Interviewer: The target is a phage tail assembly protein from Achromobacter: MPKKEIPDELTITLRKTVTLGQGSDAETFTELALREPIVEEVLAFNKESGKDAGDALRKLIAKVSGTPIAVISRIGARDFTTAANYLTSFMGGDEDEAGDEDEETGAGK

The starting binder is a nanobody, numbered sequentially along its chain: QVQLVESGGGVVQPGRSLRLSCAASGFTSRNIIMGWYRQAPGKQRELVASIVARGGLANYADSVKGRFTISRDNSKNTMYLQMNSLKPEDTAVYYCAKLVFRGGSFEHYWGQGTQVTVSS

In silico complex, binder last:
């Protein structure tokens, strides 16, 4: 089954906005703007993921979005999962998992 | 259901080579990273080499760089570790591992291990 084409960028509107700072210096984050990671960033994720894959991914999200890691640590779990699915799609392949291919065309098989 | 089966371990003299294989089967999940870890008696398990499932970018522990090469056979869902210029310090049980992302979380799968012994 051919994979869907992965978009070059993905903007996630945060379900829970994150505010850093107080008063007039407060900065509110309302979205994550993700791009495809570069080779150096994939290698860093690969190296770090063996110890703590969740931590490695938070660092990757911060890097590719230009968003402070303190913000990434405070976003909602569903938004984190959306970011995770997007970024891991550049690293994993659906071709390893062939279980449903025959079932999709089950008529005539 | 993921199954990982290592093979290729054995007893060899220093300076010789071995090739480990890891056959993977039974997946319905997205594979992110595959790797080799090793554990010597009395020591913690350590990363030896890892490779990203898509595109093949690899990392190596400093102690094996230039001597070990991780590779993947795209057609067989099989990973290899070519171990050249083996040293007594490489003696360990070697484990194949896979990192999978499923249902919003990461899961590690491990093989049962294969013994590599390097001695005179």
């Amino acid at each position: 089954m051919p994979k869907k084409e992965i978009p070059d960028e993905l903007t996630i509107t945060l379900r829970k906005t994150v505010t850093l700072g107080q008063g007039s210096d407060a900065e509110t984050f309302t979205e994550l703007a993700l791009r495809e990671p570069i080779v150096e960033e994939v290698l860093a994720f690969n190296k770090e993921s063996g110890k703590d894959a969740g931590d490695a991914l938070r660092k990757l999200i911060a890097k590719v979005s230009g968003t402070p890691i303190a913000v990434i640590s405070r976003i909602g779990a569903r938004d984190f999962t959306t970011a995770a699915n997007y970024l891991t799609s550049f690293m994993g392949g659906d071709e390893d998992e062939a279980g449903d291919e025959d079932e999709e065309t089950g008529a005539g098989k | 259901q993921v199954q990982l089966v290592e093979s290729g371990g054995g007893v060899v003299q220093p300076g010789r080579s071995l090739r480990l294989s890891c056959a993977a089967s039974g997946f319905t999940s997205r594979n992110i990273i595959m790797g080799w870890y090793r554990q010597a008696p009395g020591k913690q398990r350590e990363l030896v080499a890892s490779i990203v499932a898509r595109g093949g970018l690899a990392n190596y522990a400093d102690s094996v760089k230039g001597r070990f090469t991780i590779s993947r056979d795209n057609s067989k869902n099989t990973m290899y570790l070519q171990m050249n210029s083996l040293k007594p310090e490489d003696t360990a049980v070697y484990y194949c591992a896979k990192l999978v992302f499923r249902g919003g979380s990461f899961e590690h799968y491990w093989g049962q291990g294969t013994q590599v012994t390097v001695s005179s």

Designer: All structures and binding changes here are computed predictions, not measurements.

Interviewer: Binder I32 rests against target T88 and M91, while binder A58 grazes target L43 and N46. Would you expect I32P with A58V to help engagement?

Designer: No, it should hinder engagement severely, and no reliable bound arrangement is predicted. Proline may distort the first binding loop, CDR1, though the changes aren't separated.

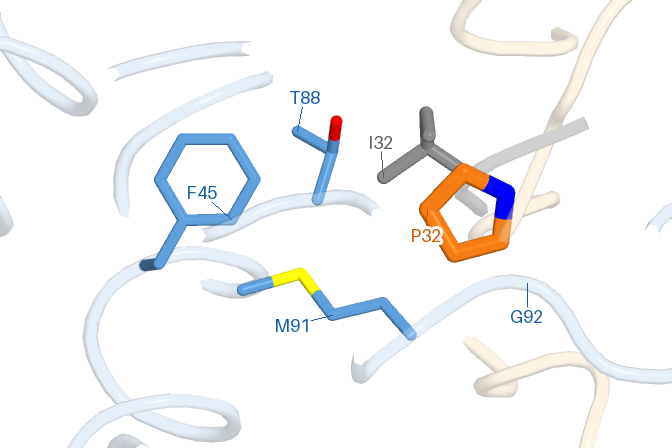
Binder change I32P is shown with target T88 and M91, with the old side chain gray, the new one orange and target residues blue. The close-ups each come from a single predicted structure, whose polar contacts are dashed; the text follows the consensus of the predictions, so the two can differ.

Interviewer: Binder T28 has no stable contact, and N31 brushes target M91, G92 and G93. Do T28I and N31V undermine what the template, the best design so far, does well?

Designer: No, they're predicted to build on it, and both enter the template. The binder repositions, its V31 making a backbone hydrogen bond with target G93 and its R54 a salt bridge with target E95. Gripping that loop may outweigh hydrogen bonds lost to target L43 and N46.

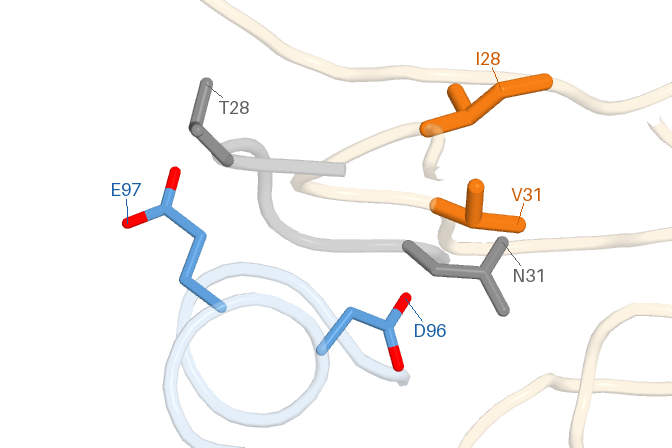
Binder changes N31V and T28I appear with target D96 and E97.

Interviewer: Binder R30 skims target N85 and D94, and binder L99 sits against target A53. What consequence do R30S and L99G have?

Designer: Predicted binding becomes much weaker. S30 hydrogen-bonds to target D94, but binder G99 holds nothing, and the shifted binder's I33 leaves target F45. Removing leucine plausibly leaves a hydrophobic gap.

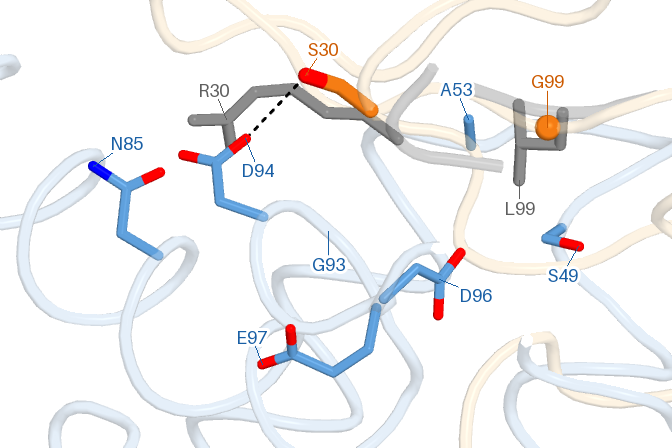
Binder changes R30S and L99G appear with target A53, N85 and D94.

Interviewer: Binder N59 lightly touches target L43, N46 and K47, and binder G104 grazes target T81. Is N59E with G104R an upgrade?

Designer: No, it's a large predicted downgrade. E59 meets target L43 without forming a salt bridge to K47, and binder R104 finds no steady partner. The binder moves and loses its bridge to target E95, which may contribute.

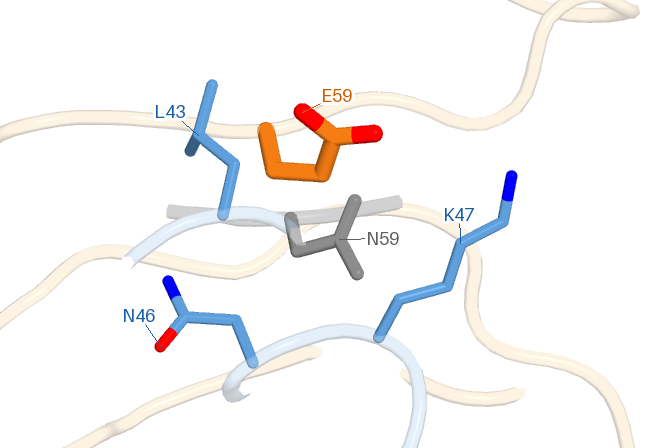
Binder change N59E appears with target L43, N46 and K47.

Interviewer: Neither G55 nor E107 of the binder has a lasting contact. Would G55Q with E107T likely compromise the hold?

Designer: Unlikely; the modelled hold tightens, so this variant becomes the template. Q55 hydrogen-bonds to the target's F90 backbone, and the backbones of binder S50 and L57 bond to target N46. Those gains perhaps outweigh other contacts lost along target S89 to M91.

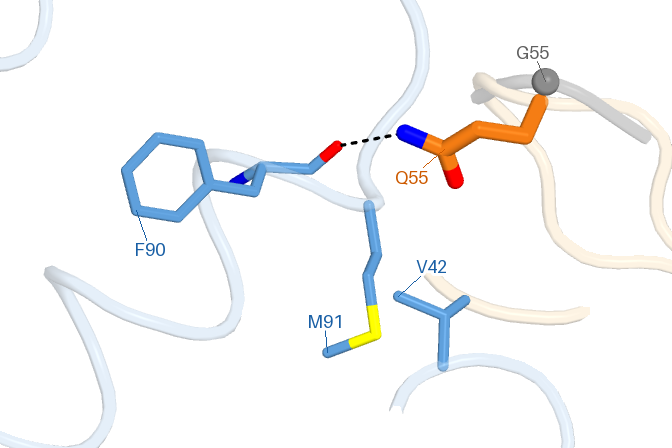
Binder change G55Q appears with target V42, F90 and M91, the old binder overlaid on the new pose.

Interviewer: Binder V52 nestles against target V42, N46 and M91, while binder G103 has no regular partner. Would you expect V52L with G103K to help?

Designer: No, it's expected to hinder engagement. L52 keeps target V42 and N46 but loses M91, and binder K103 gains no stable contact. The longer leucine may displace binder L57, which loses target V39 and V42.

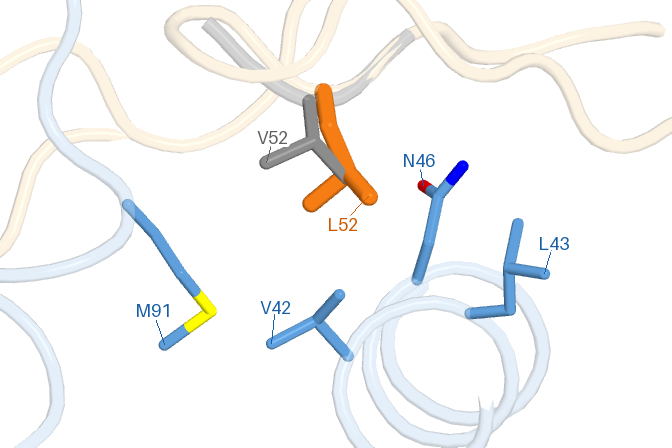
Binder change V52L appears with target V42, N46 and M91.

Interviewer: Binder R30 now brushes target E97 and A98, and binder S50 hydrogen-bonds to target N46. Do R30G and S50E undermine the template?

Designer: Yes, badly, according to the prediction, which finds no dependable placement for the binder. Glutamate may be too large and charged for serine's spot, and glycine may loosen CDR1.

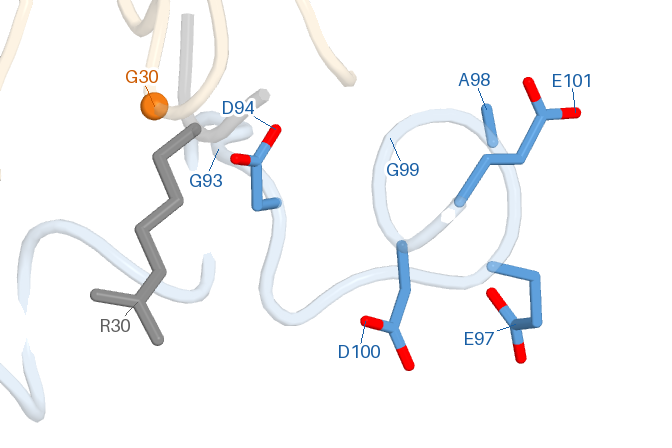
Binder change R30G appears with target D94, E97 and A98.

Interviewer: Binder F27 lies against target E95, and binder V52 against target V42, N46 and M91. What follows from F27W with V52I?

Designer: Computed binding becomes weaker. Both larger residues keep their partners, and binder F101 even reaches target L57, so the contacts don't explain the decline.

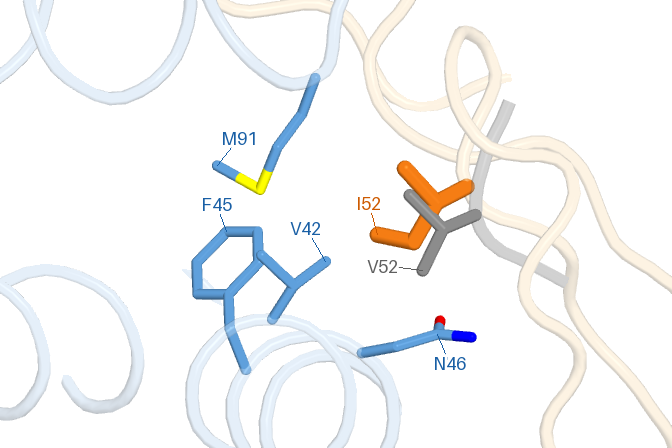
Binder change V52I appears with target V42, N46 and M91.

Interviewer: Binder V52 has those same three partners, and Y109 has no steady one. Is V52T with Y109H an upgrade?

Designer: No, it's modelled as a steep downgrade. T52 only grazes the three, H109 stays unengaged, and binder S50 loses its backbone bond to target N46. Threonine is valine-sized but polar, so this site may want both small size and hydrophobicity, although every change there has a companion.

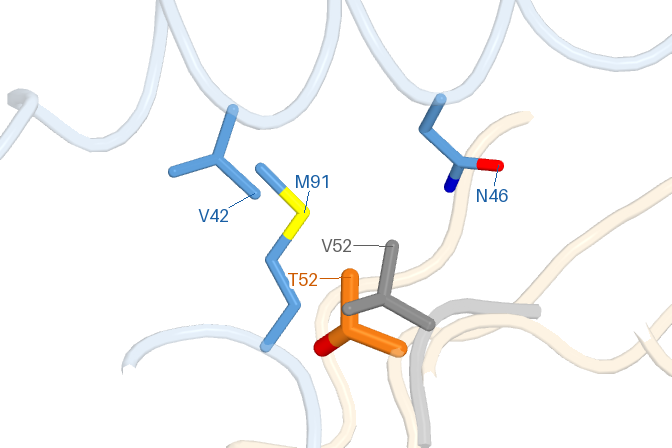
Binder change V52T appears with target V42, N46 and M91.

Interviewer: Binder A53 touches target G92, and binder Q55 bonds to the target's F90 backbone. Would A53Y with Q55G likely compromise the hold?

Designer: Unlikely; the hold is predicted to tighten, and both changes join the template. G55 gives up its bond, but Y53 lies along target G92, G93 and E95 and hydrogen-bonds to the backbones of M91 and D94. As the binder shifts, its I28 and R30 gain backbone bonds with target E95 and G93, respectively. Glycines leave the target's backbone exposed, which probably suits a flat ring of tyrosine's size.

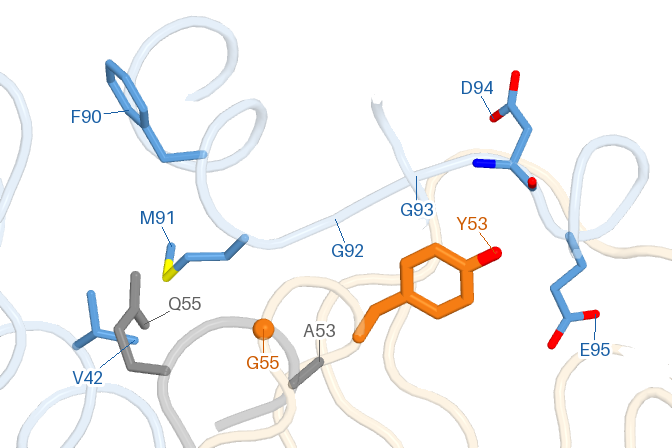
Binder changes A53Y and Q55G appear with target F90 through E95.

Interviewer: Binder S29 rests on target D94, and binder A58 skims target L43 and N46. Would you expect S29K with A58M to help?

Designer: No, predicted engagement seems unaffected, so the template stays. Both keep the same contacts, with no salt bridge from the lysine. These positions seem to have room for longer side chains.

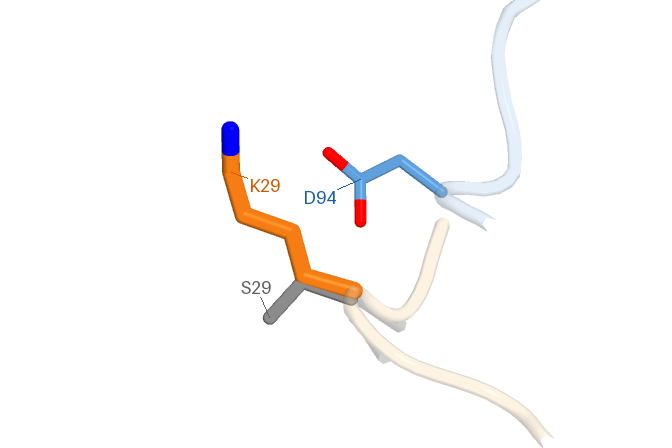
Binder change S29K appears with target D94.

Interviewer: Binder Y53 spans target M91 to E95, and binder F101 covers target A84 and T88. Do Y53H and F101L undermine the template?

Designer: Yes, they're predicted to undermine it. L101 keeps both partners, but H53 loses target D94 and E95, and binder I32 loses target M91. Histidine may lack tyrosine's reach.

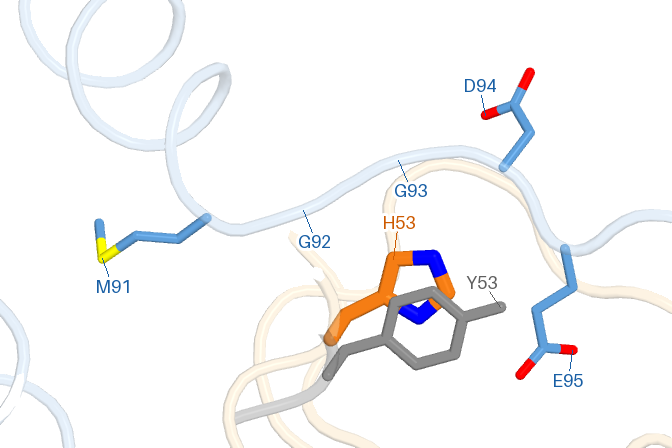
Binder change Y53H appears with target M91 through E95.

Interviewer: Binder I33 presses on target F45 and N46, while binder Y53 lines the target loop. What consequence do I33V and Y53A have?

Designer: Modelled binding becomes far weaker. Both smaller residues make only glancing contact, and the binder shifts, its F27 leaving target E95 and D96. Trimming them probably loosens the fit against helix and loop together.

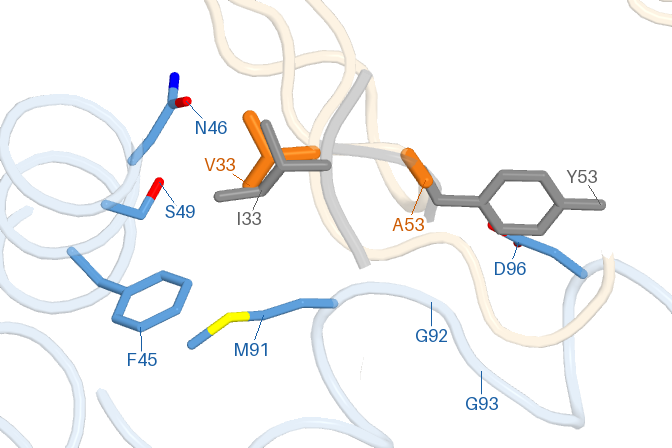
Binder changes Y53A and I33V appear with target F45, N46, M91 and G92.

Interviewer: Binder L57 sits on target V39, V42 and L43, and binder Y53 bonds to target M91 and D94. Is Y53W with L57I an upgrade?

Designer: No, it's a major predicted downgrade. I57 retains leucine's contacts, but W53 keeps only target G92 and G93, and the shifted CDR1 loses contacts with target E95 and D96. Tryptophan's bulk and missing hydroxyl may be responsible, though isoleucine could contribute.

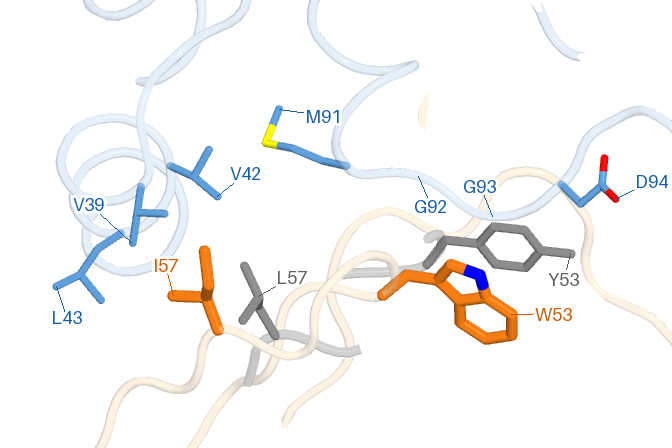
Binder changes Y53W and L57I appear with target V39, V42, L43, G92 and G93.

Interviewer: Binder I33 contacts target F45 and N46, and binder L99 meets target A53. Would I33F with L99F likely compromise the hold?

Designer: Yes, the predicted hold suffers greatly. Both rings reach target S49, and F33 adds target M91, but binder S50 and L57 lose their backbone bonds to target N46. The extra bulk may wedge the second binding loop, CDR2, away from that helix.

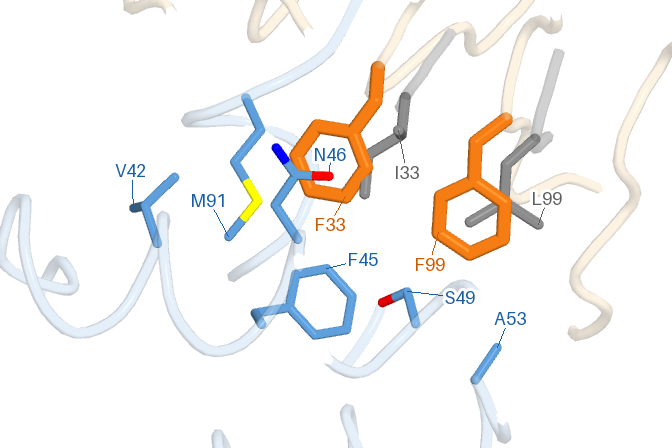
Binder changes I33F and L99F appear with target F45, N46, S49, A53 and M91.

Interviewer: With binder Y53 on the target loop and binder L57 on target V39, V42 and L43, would you expect Y53W with L57F to help?

Designer: No, it's expected to hinder engagement sharply. F57 keeps leucine's partners, while W53 again lacks tyrosine's hydrogen bonds and binder I28 loses its bonds to target E95. The repetition casts suspicion on tryptophan without isolating it.

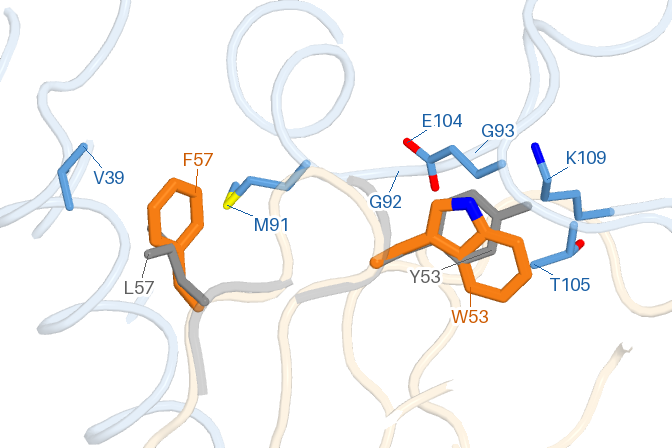
Binder changes Y53W and L57F appear with target V39, M91, G92 and G93.

Interviewer: Which variant ranks highest overall?

Designer: The template carrying T28I, N31V, A53Y and E107T, with position 55 back at glycine. It is predicted to bind far better than the start, and its sequence is: QVQLVESGGGVVQPGRSLRLSCAASGFISRVIIMGWYRQAPGKQRELVASIVYRGGLANYADSVKGRFTISRDNSKNTMYLQMNSLKPEDTAVYYCAKLVFRGGSFTHYWGQGTQVTVSS

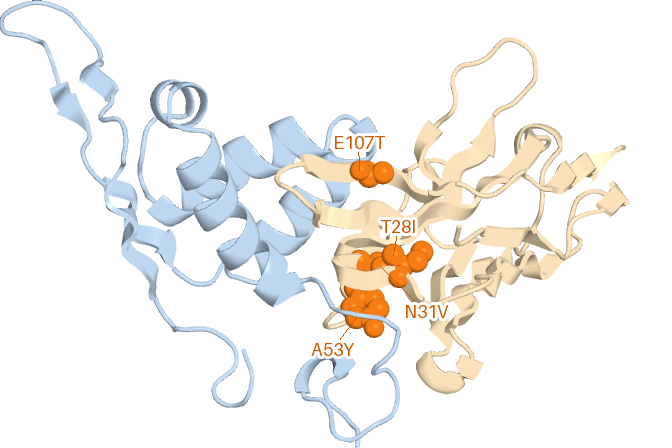
The final complex shows the target in pale blue and the binder in pale orange, with side chains that differ from the start as orange spheres.

Interviewer: What does this target want from a binder?

Designer: The predictions favor holding the target's G92 to D96 loop and its helices together. On the loop, they favor tyrosine at binder position 53, supported by backbone hydrogen bonds from binder I28, R30 and V31. On the helices, they favor closely fitted hydrophobic binder residues: small V52, medium-sized I32, I33, L57 and L99, and aromatic F101 and F106. The binder's small, polar S50 supplies hydrogen bonds to target N46.

Because the changes come in pairs, individual blame is uncertain. Still, the predictions argue against proline at binder position 32, glutamate at 50 or 59, a larger or polar residue at 52, alanine, histidine or tryptophan at 53, and either shrinking or enlarging 33 and 99.